# Editing an antibody Fv against Sb8

The target, Sb8: MPFPTLEQLKQQCRLDEDTTVEDDLLKTYAQAAIKRAENYLNRRLYEEAVPATDPDGLVVSDDVTLAIMLTVGYWYENREAQSIPMGFKALLEPYRYIPL

The starting Fv, with its heavy chain (HC) and light chain (LC) each numbered sequentially: VH: EVQLVQSGAEVKKPGESLKISCKGSGYTFTYYLIGWVRQMPGKGLEWMGIIDPIDSETRYSPSFQGQVTISADKSISTAYLQWSSLKASDTAMYYCARLKLIELVIALDIWGQGTMVTVSS VL: DIQMTQSPSTLSASVGDRVTITCRASQSIGNYLAWYQQRPGKAPKLLIYKASTLQSGVPSRFSGSGSGTEFTLTISSLQPDDFATYYCQHIDIYFMTSTFGQGTKVEIK

Predicted complex (target, then binder):
């Protein structure tokens, strides 16, 4: 499934859909949240299918999408924060790849 | 079977300390948050706070911030609720419950049986 | 904080009756609302999550509806086991805060 759309990110941050002044900020936060999710999972995220060249990848699900949206919303309200919201770990933990 | 098993009923005097436990079994403990809920005699449910067992990060309801300590030991799949100095007004039933976020449930899907705490002189 | 207000606080009903309980949020919560049943002397039990999704093992006579600020739990034909107290709850997973409604006691008429 696709990563969060700009419309979804605006709804998460309680912004009007026709307000565009923060579009670049939201996109920057979304890319950072995707990277934070990949780092936490120890897996690359894909919208459609995991390529044969990266068998440890993960197809985006509703749980991953929500974790990304929560993180964007958290950073939007807490511009100085470098932490992740509490629900992020709980949503992603079952999907983590931990090599032995 | 998935369950949360709480420690037994407690009868205490004001000023005493207490630590009650909530042990999870039948599931991967670190996949879920654990919340605590108070129910005073004859009253409704009150949210106290929550813990992530992975790193022991907690959040408290404002009414309970500084009044109790929530902790966890993930190596034994157990969460705790603790008072340093009990008051008579702490007399209540205390539940632990598992918060399920995955599959967008966003609800307390499994509850412990409750621990009755009675604080009287 | 979001306040959750249930109505009625108590209702009397007979076996077979259709029962409706309302929960109102002080601001929009989308569909992130759960319903619980608590029988006397027992722990609460999850009935419905996401406003309208029935938890596994819950009888189909229970249903939920609503979104935004107003939500309804309906029991289509009340059974003896349904005499209990019902609570709504919203969990804000962004801040990990939560509020329960004050409860609705369903009593035998």

Nothing here is measured: the structures and all effects on binding are computed predictions.

## Trial 1

Problem: HC I102, in CDR-H3, rests against Sb8's D63, L91 and P94. What does I102T do?

Solution: The modelled interaction gets stronger, and the edit is kept. T102 retains only the contact with Sb8's D63, while HC E57 gains one with Sb8's M86. A smaller, polar side chain may be a better neighbour for the charged aspartate.

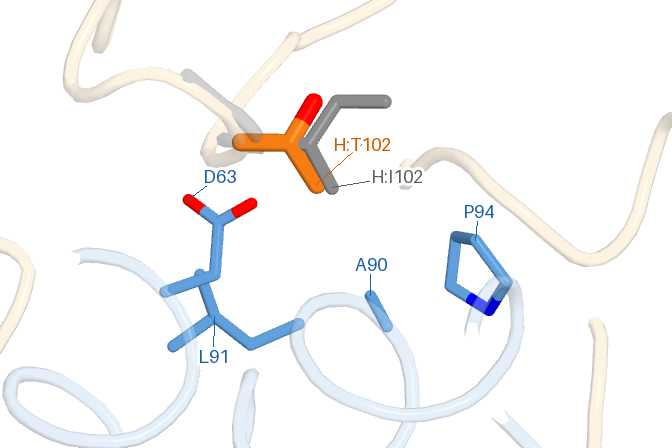
HC I102T beside Sb8's D63, L91 and P94, with the old side chain gray, the new one orange and target residues blue. These views use one predicted model apiece and draw its polar contacts as dashes; the description keeps to bonds found in a majority of the models.

## Trial 2

Problem: In CDR-H3, HC L104 lies against Sb8's D62 and L66, while HC V105 has no steady contact. How does L104G/V105A fare?

Solution: It is a poorer predicted binder and is dropped. The complex cannot be modelled reliably. Lost leucine packing and a more flexible loop are both plausible causes.

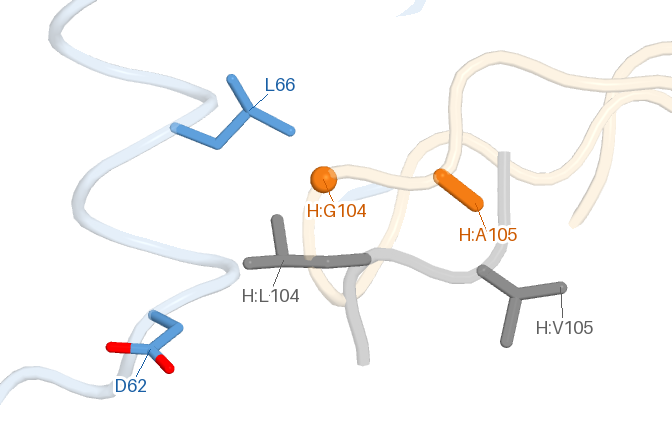
HC L104G/V105A with Sb8's D62 and L66.

## Trial 3

Problem: LC Y94, in CDR-L3, packs against Sb8's G73, Y74 and E77 and hydrogen-bonds to the backbone of the first two. What follows from Y94I?

Solution: The edit is predicted to weaken binding greatly, so tyrosine stays. No dependable pose emerges. Isoleucine's side chain cannot hydrogen-bond, which suggests that this position needs a polar group.

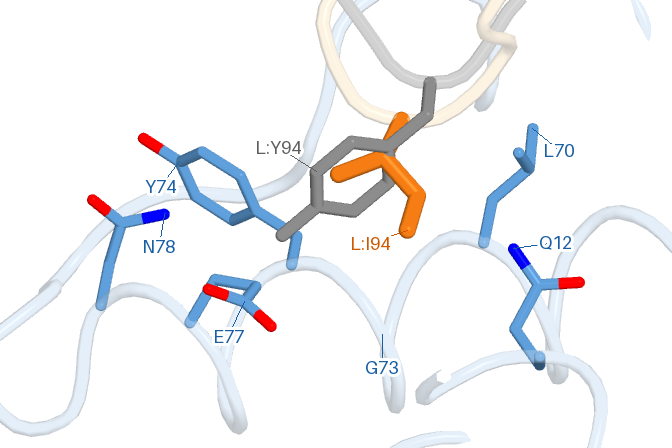
LC Y94I with Sb8's Q12, G73, Y74 and E77.

## Trial 4

Problem: HC L101 touches Sb8's G87 and L91, and HC I106, also in CDR-H3, has no lasting contact. What is the effect of L101P/I106E?

Solution: The modelled interaction gets much weaker, and both edits are discarded. The binder's placement is uncertain. Proline constrains the backbone and glutamate puts a charge in a hydrophobic stretch, so either could disturb the loop.

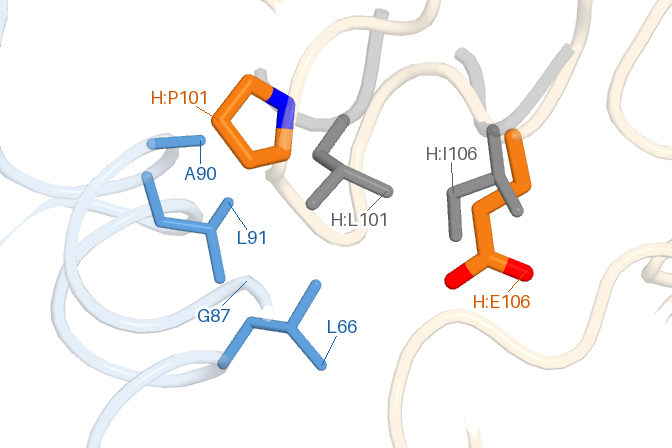
HC L101P/I106E laid onto the earlier pose, near Sb8's L66, G87, A90 and L91.

## Trial 5

Problem: HC L33, in CDR-H1, meets Sb8's M86 and A90. Does L33I make a difference?

Solution: Predicted binding is about the same, and leucine remains. I33 touches only Sb8's A90, while HC T102 picks up Sb8's L91. The site seems to tolerate either of these equally sized hydrophobic residues.

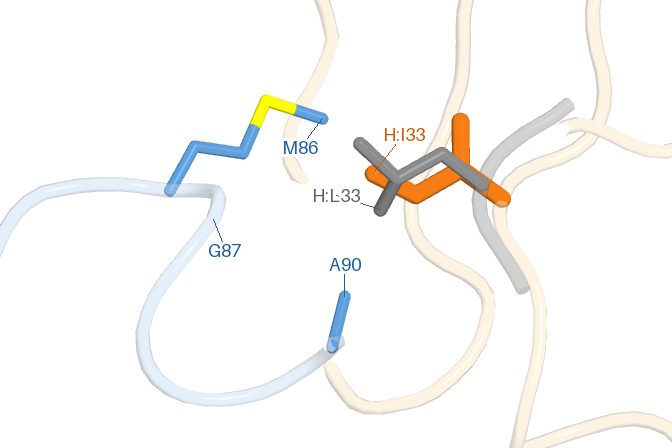
HC L33I with Sb8's M86, G87 and A90.

## Trial 6

Problem: HC I54, in CDR-H2, leans on Sb8's K89 and E93, and HC E103 hydrogen-bonds through its backbone to Sb8's D63. What happens with I54F/E103A?

Solution: The pair is predicted to weaken binding and is set aside. There is no trustworthy pose to inspect. The ring may be too bulky at HC 54, but its effect cannot be separated from that of removing the glutamate.

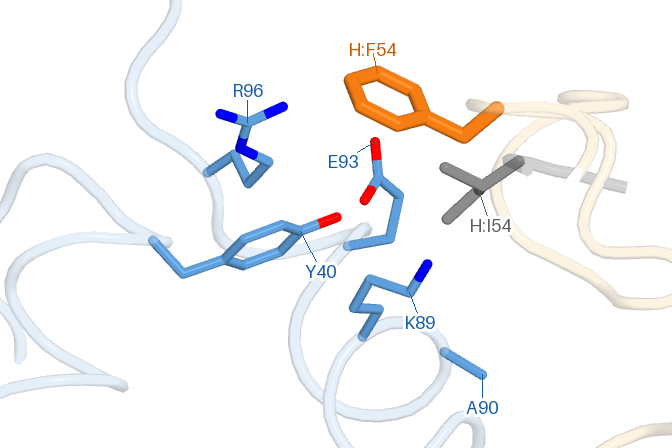
HC I54F with Sb8's Y40, K89, A90 and E93.

## Trial 7

Problem: HC L101 sits on Sb8's G87 and L91, and HC T102 on Sb8's D63. How does L101G/T102I compare with the best design so far?

Solution: It is a much poorer predicted binder, with no settled pose, and is not kept. T102I undoes the first edit, while glycine removes a hydrophobic side chain and probably loosens CDR-H3. Both may contribute.

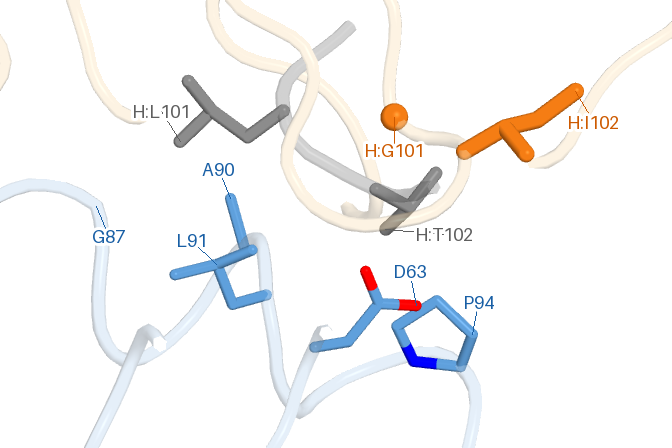
HC L101G/T102I laid onto the earlier pose, near Sb8's D63, G87, L91 and P94.

## Trial 8

Problem: HC I54 contacts Sb8's K89 and E93, and LC I93, in CDR-L3, contacts Sb8's L66 and L70. What comes of HC I54Q/LC I93D?

Solution: The modelled interaction gets weaker, so both isoleucines stay. The new contacts cannot be resolved. Placing a charge against two leucines is likely costly, though the glutamine may also play a part.

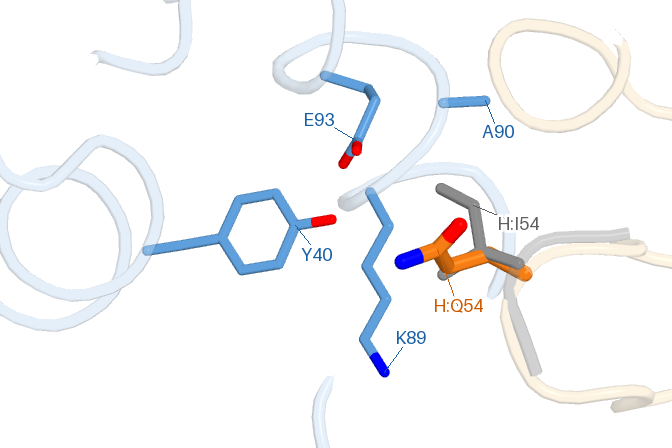
HC I54Q with Sb8's Y40, K89, A90 and E93.

## Trial 9

Problem: What does L101W do where HC L101 meets Sb8's G87 and L91?

Solution: Tryptophan is predicted to weaken binding and is rejected. Without a reliable pose the reason is tentative, but the space against this Sb8 helix may suit leucine's size and shape better than a broad ring.

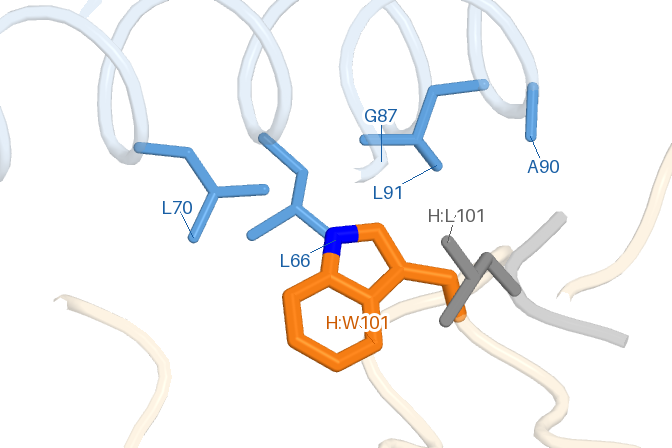
HC L101W with Sb8's L66, L70, G87 and L91.

## Trial 10

Problem: HC Y31, in CDR-H1, lies over Sb8's E93 and P94. How does Y31A turn out?

Solution: The variant is a poorer predicted binder, and tyrosine is retained. Its pose is uncertain. Aromatic rings stack well on proline, and alanine is probably too short to cover the same surface.

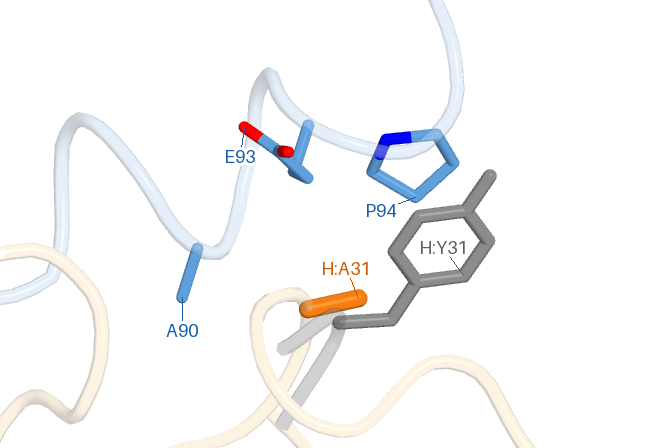
HC Y31A with Sb8's A90, E93 and P94.

## Trial 11

Problem: HC R59, in CDR-H2, touches Sb8's M86. LC Y94 packs against Sb8's G73, Y74 and E77, with hydrogen bonds to the backbone there. What does HC R59L/LC Y94N do?

Solution: The modelled interaction gets much stronger, and both edits are carried forward. HC L59 keeps the M86 contact, LC N94 hydrogen-bonds to Sb8's Q12 instead of the old partners, and HC T102 reaches Sb8's L91. Leucine plausibly suits methionine better than charged arginine does. Asparagine, like tyrosine and unlike isoleucine, offers a polar group. Neither edit is tested alone, so the gain belongs to the pair.

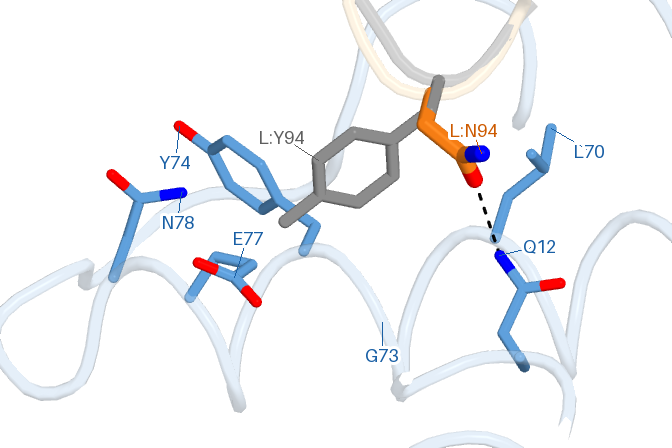
LC Y94N with Sb8's Q12, L70, G73, Y74 and E77.

## Trial 12

Problem: HC Y31 covers Sb8's E93 and P94, while HC D52, in CDR-H2, only grazes Sb8's M86, K89 and A90. What is the result of Y31H/D52F?

Solution: Predicted binding weakens sharply, and the pair is dropped. F52 packs against all three neighbours, and H31 touches Sb8's P94 and hydrogen-bonds to its backbone but loses E93. The pose shifts: despite gains elsewhere, HC L33 and I50 leave Sb8's M86, and HC I54 leaves Sb8's K89. That lost packing may outweigh the additions.

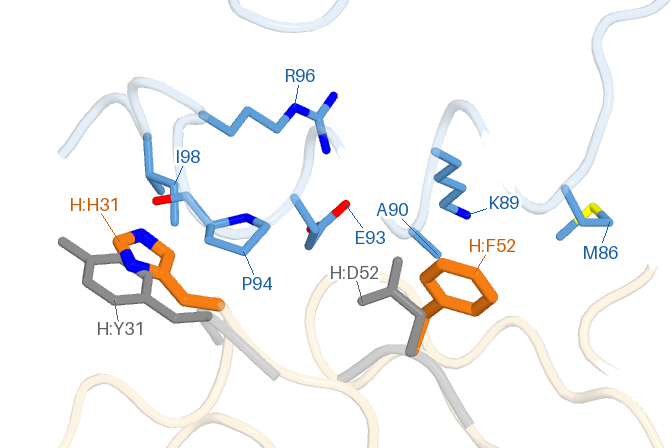
HC Y31H/D52F with the old binder laid onto the new pose, near Sb8's M86, K89, A90, E93 and P94.

## Trial 13

Problem: HC I54 spans Sb8's K89 and E93. What does shortening it with I54V do?

Solution: The modelled interaction gets weaker, and the edit is not adopted. V54 reaches only E93. HC E57 gains a salt bridge to Sb8's K89, HC L101 trades Sb8's G87 for A90, and HC T102 loses Sb8's L91. With D52 nearby on the HC, valine may leave the surface around K89 poorly covered.

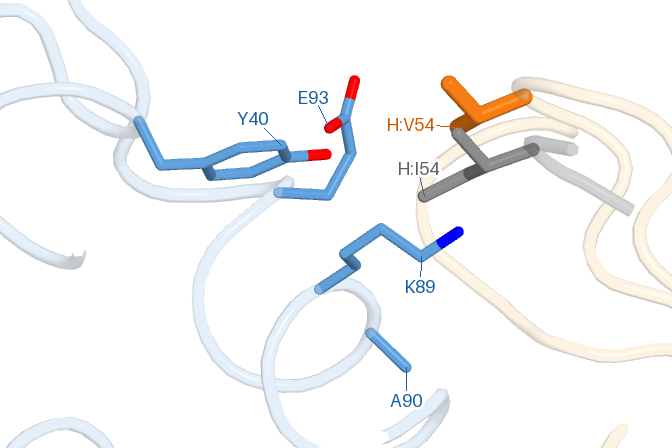
HC I54V with Sb8's Y40, K89, A90 and E93.

## Trial 14

Problem: In the best design so far, HC L104 rests on Sb8's D62. How does L104T fare?

Solution: It is a far poorer predicted binder, so leucine stays. T104 has no steady contact, HC T102 loses Sb8's D63 and L91, and LC I93 loses Sb8's L66. HC E103 and LC F95 pick up Sb8's D62 and E77, respectively. The spread of these changes suggests that leucine helps seat the surrounding loops.

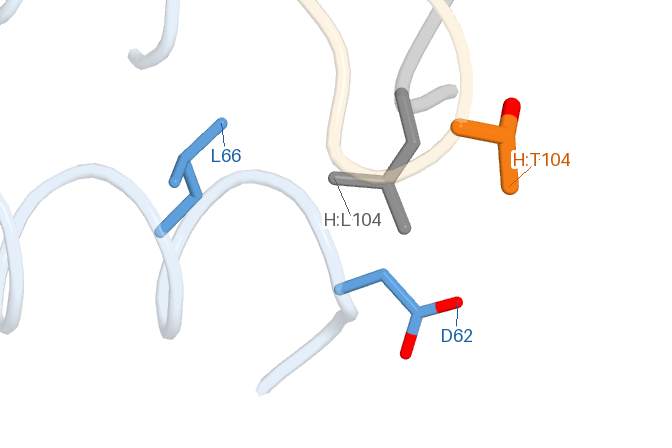
HC L104T with Sb8's D62 and L66.

## Trial 15

Problem: HC D52 brushes Sb8's M86, K89 and A90, and the backbone of HC E103 hydrogen-bonds to Sb8's D63. What happens with D52F/E103A?

Solution: The modelled interaction is essentially unchanged, and the pair is not kept. F52 packs against Sb8's M86, K89, A90 and E93. A103 touches Sb8's D62 and D63 and preserves the hydrogen bond, which needs no glutamate side chain. Other contacts form, but HC I54 loses Sb8's K89 and HC T102 loses Sb8's D63 and L91, so gains and losses may cancel.

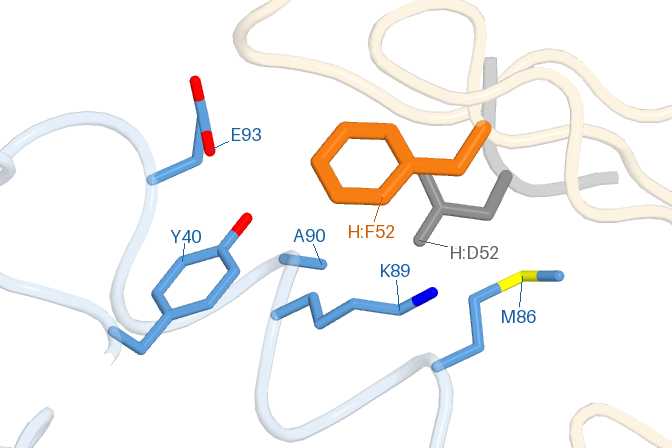
HC D52F with Sb8's M86, K89, A90 and E93.

## Trial 16

Problem: HC D52 makes only glancing contact with Sb8's M86, K89 and A90, while HC I54 presses on Sb8's K89 and E93. What does D52F/I54V do?

Solution: The pair is predicted to strengthen binding and becomes the best design so far. F52 covers all four target residues, and V54 just skims E93. HC E57 forms a salt bridge with Sb8's K89, and HC L101 and T102 add Sb8's A90 and P94, respectively. Since I54V alone weakens predicted binding, F52 makes the difference in this setting. The ring probably takes over the packing, with valine perhaps leaving it room.

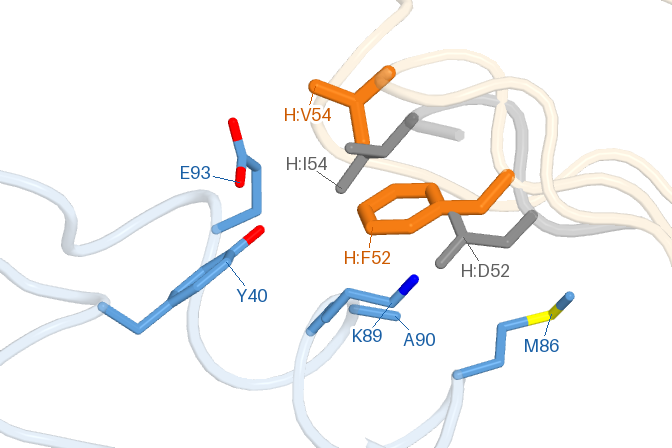
HC D52F/I54V with Sb8's M86, K89, A90 and E93.

## Trial 17

Problem: HC Y31 touches Sb8's E93 and P94, and HC F52 touches Sb8's M86, K89, A90 and E93. What follows from Y31S/F52Y?

Solution: The modelled interaction gets weaker, and neither edit is kept. S31 merely grazes Sb8's A90, and Y52 loses E93. HC L101 and T102 give up their newest contacts, though others appear. Losing the ring at HC 31 would echo Y31A, but the added hydroxyl at HC 52 could also matter.

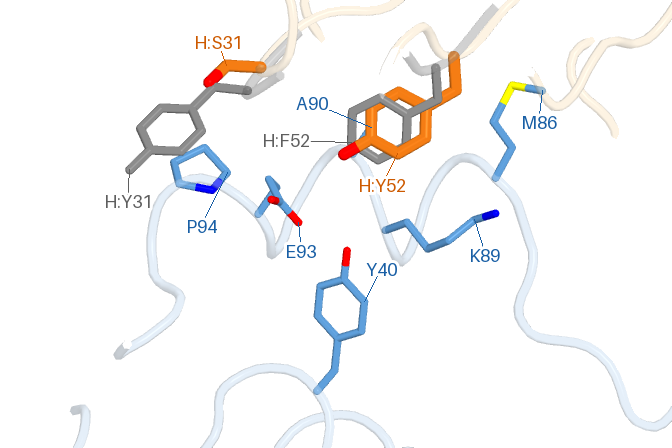
HC Y31S/F52Y with Sb8's M86, K89, A90, E93 and P94.

## Trial 18

Problem: HC Y31 lies against Sb8's E93 and P94, and LC I93 against Sb8's L66 and L70. How does HC Y31H/LC I93L compare?

Solution: It is a poorer predicted binder and is discarded. HC H31 keeps only P94. LC L93 loses L66 but gains a backbone-to-backbone hydrogen bond with Sb8's G87. HC L104 picks up Sb8's L66, and LC N94 touches Sb8's Y74 but loses its bond to Q12. The smaller ring and the rearranged CDR-L3 contacts may each carry a cost.

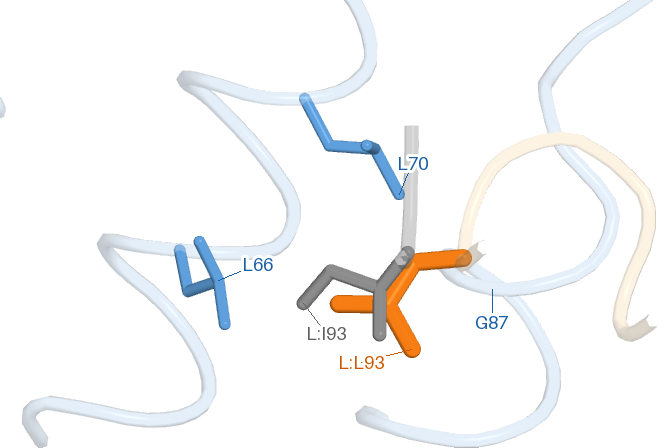
LC I93L with Sb8's L66, L70 and G87.

## What Sb8 wants from a binder

The best design overall comes from trial 16 and carries HC D52F/I54V/R59L/I102T and LC Y94N. It is a far better predicted binder than the start, with a confidently modelled interface.

Its sequence: VH: EVQLVQSGAEVKKPGESLKISCKGSGYTFTYYLIGWVRQMPGKGLEWMGIIFPVDSETLYSPSFQGQVTISADKSISTAYLQWSSLKASDTAMYYCARLKLTELVIALDIWGQGTMVTVSS VL: DIQMTQSPSTLSASVGDRVTITCRASQSIGNYLAWYQQRPGKAPKLLIYKASTLQSGVPSRFSGSGSGTEFTLTISSLQPDDFATYYCQHIDINFMTSTFGQGTKVEIK

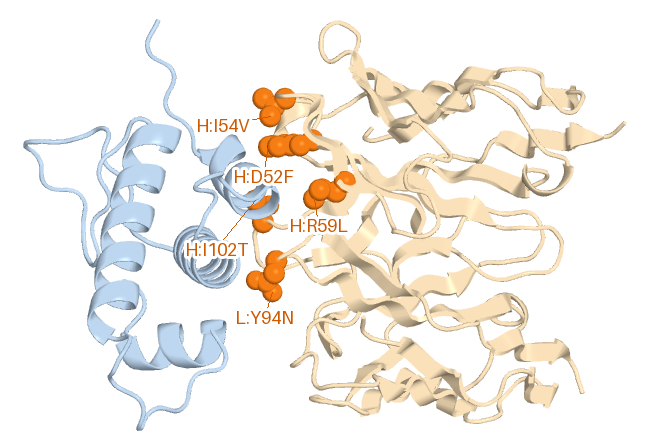
The final complex, with Sb8 pale blue, the binder pale orange and side chains that differ from the start as orange spheres.

The predictions favor hydrophobic cover over Sb8's helical stretch from M86 to P94. HC L33, I50, F52 and L59 and LC M96 surround the target's M86, HC L101 meets G87, A90 and L91, and the ring of HC Y31 covers E93 and P94. Valine at HC 54 is favored only alongside F52. On the neighbouring surface, HC L104 rests on Sb8's D62, and LC I93 on its L66 and L70.

Polar groups are favored at particular spots: acidic HC D55 and E57 at Sb8's K89, small HC T102 and the backbone of HC 103 at Sb8's D63, and a side chain that can hydrogen-bond at LC 94, where asparagine reaches Sb8's Q12.

The predictions argue against shrinking HC Y31 or L104, putting tryptophan at HC 101, or placing isoleucine at LC 94. Glycine or proline at HC 101 and aspartate at LC 93 also look unfavorable, though each is tested only in a pair.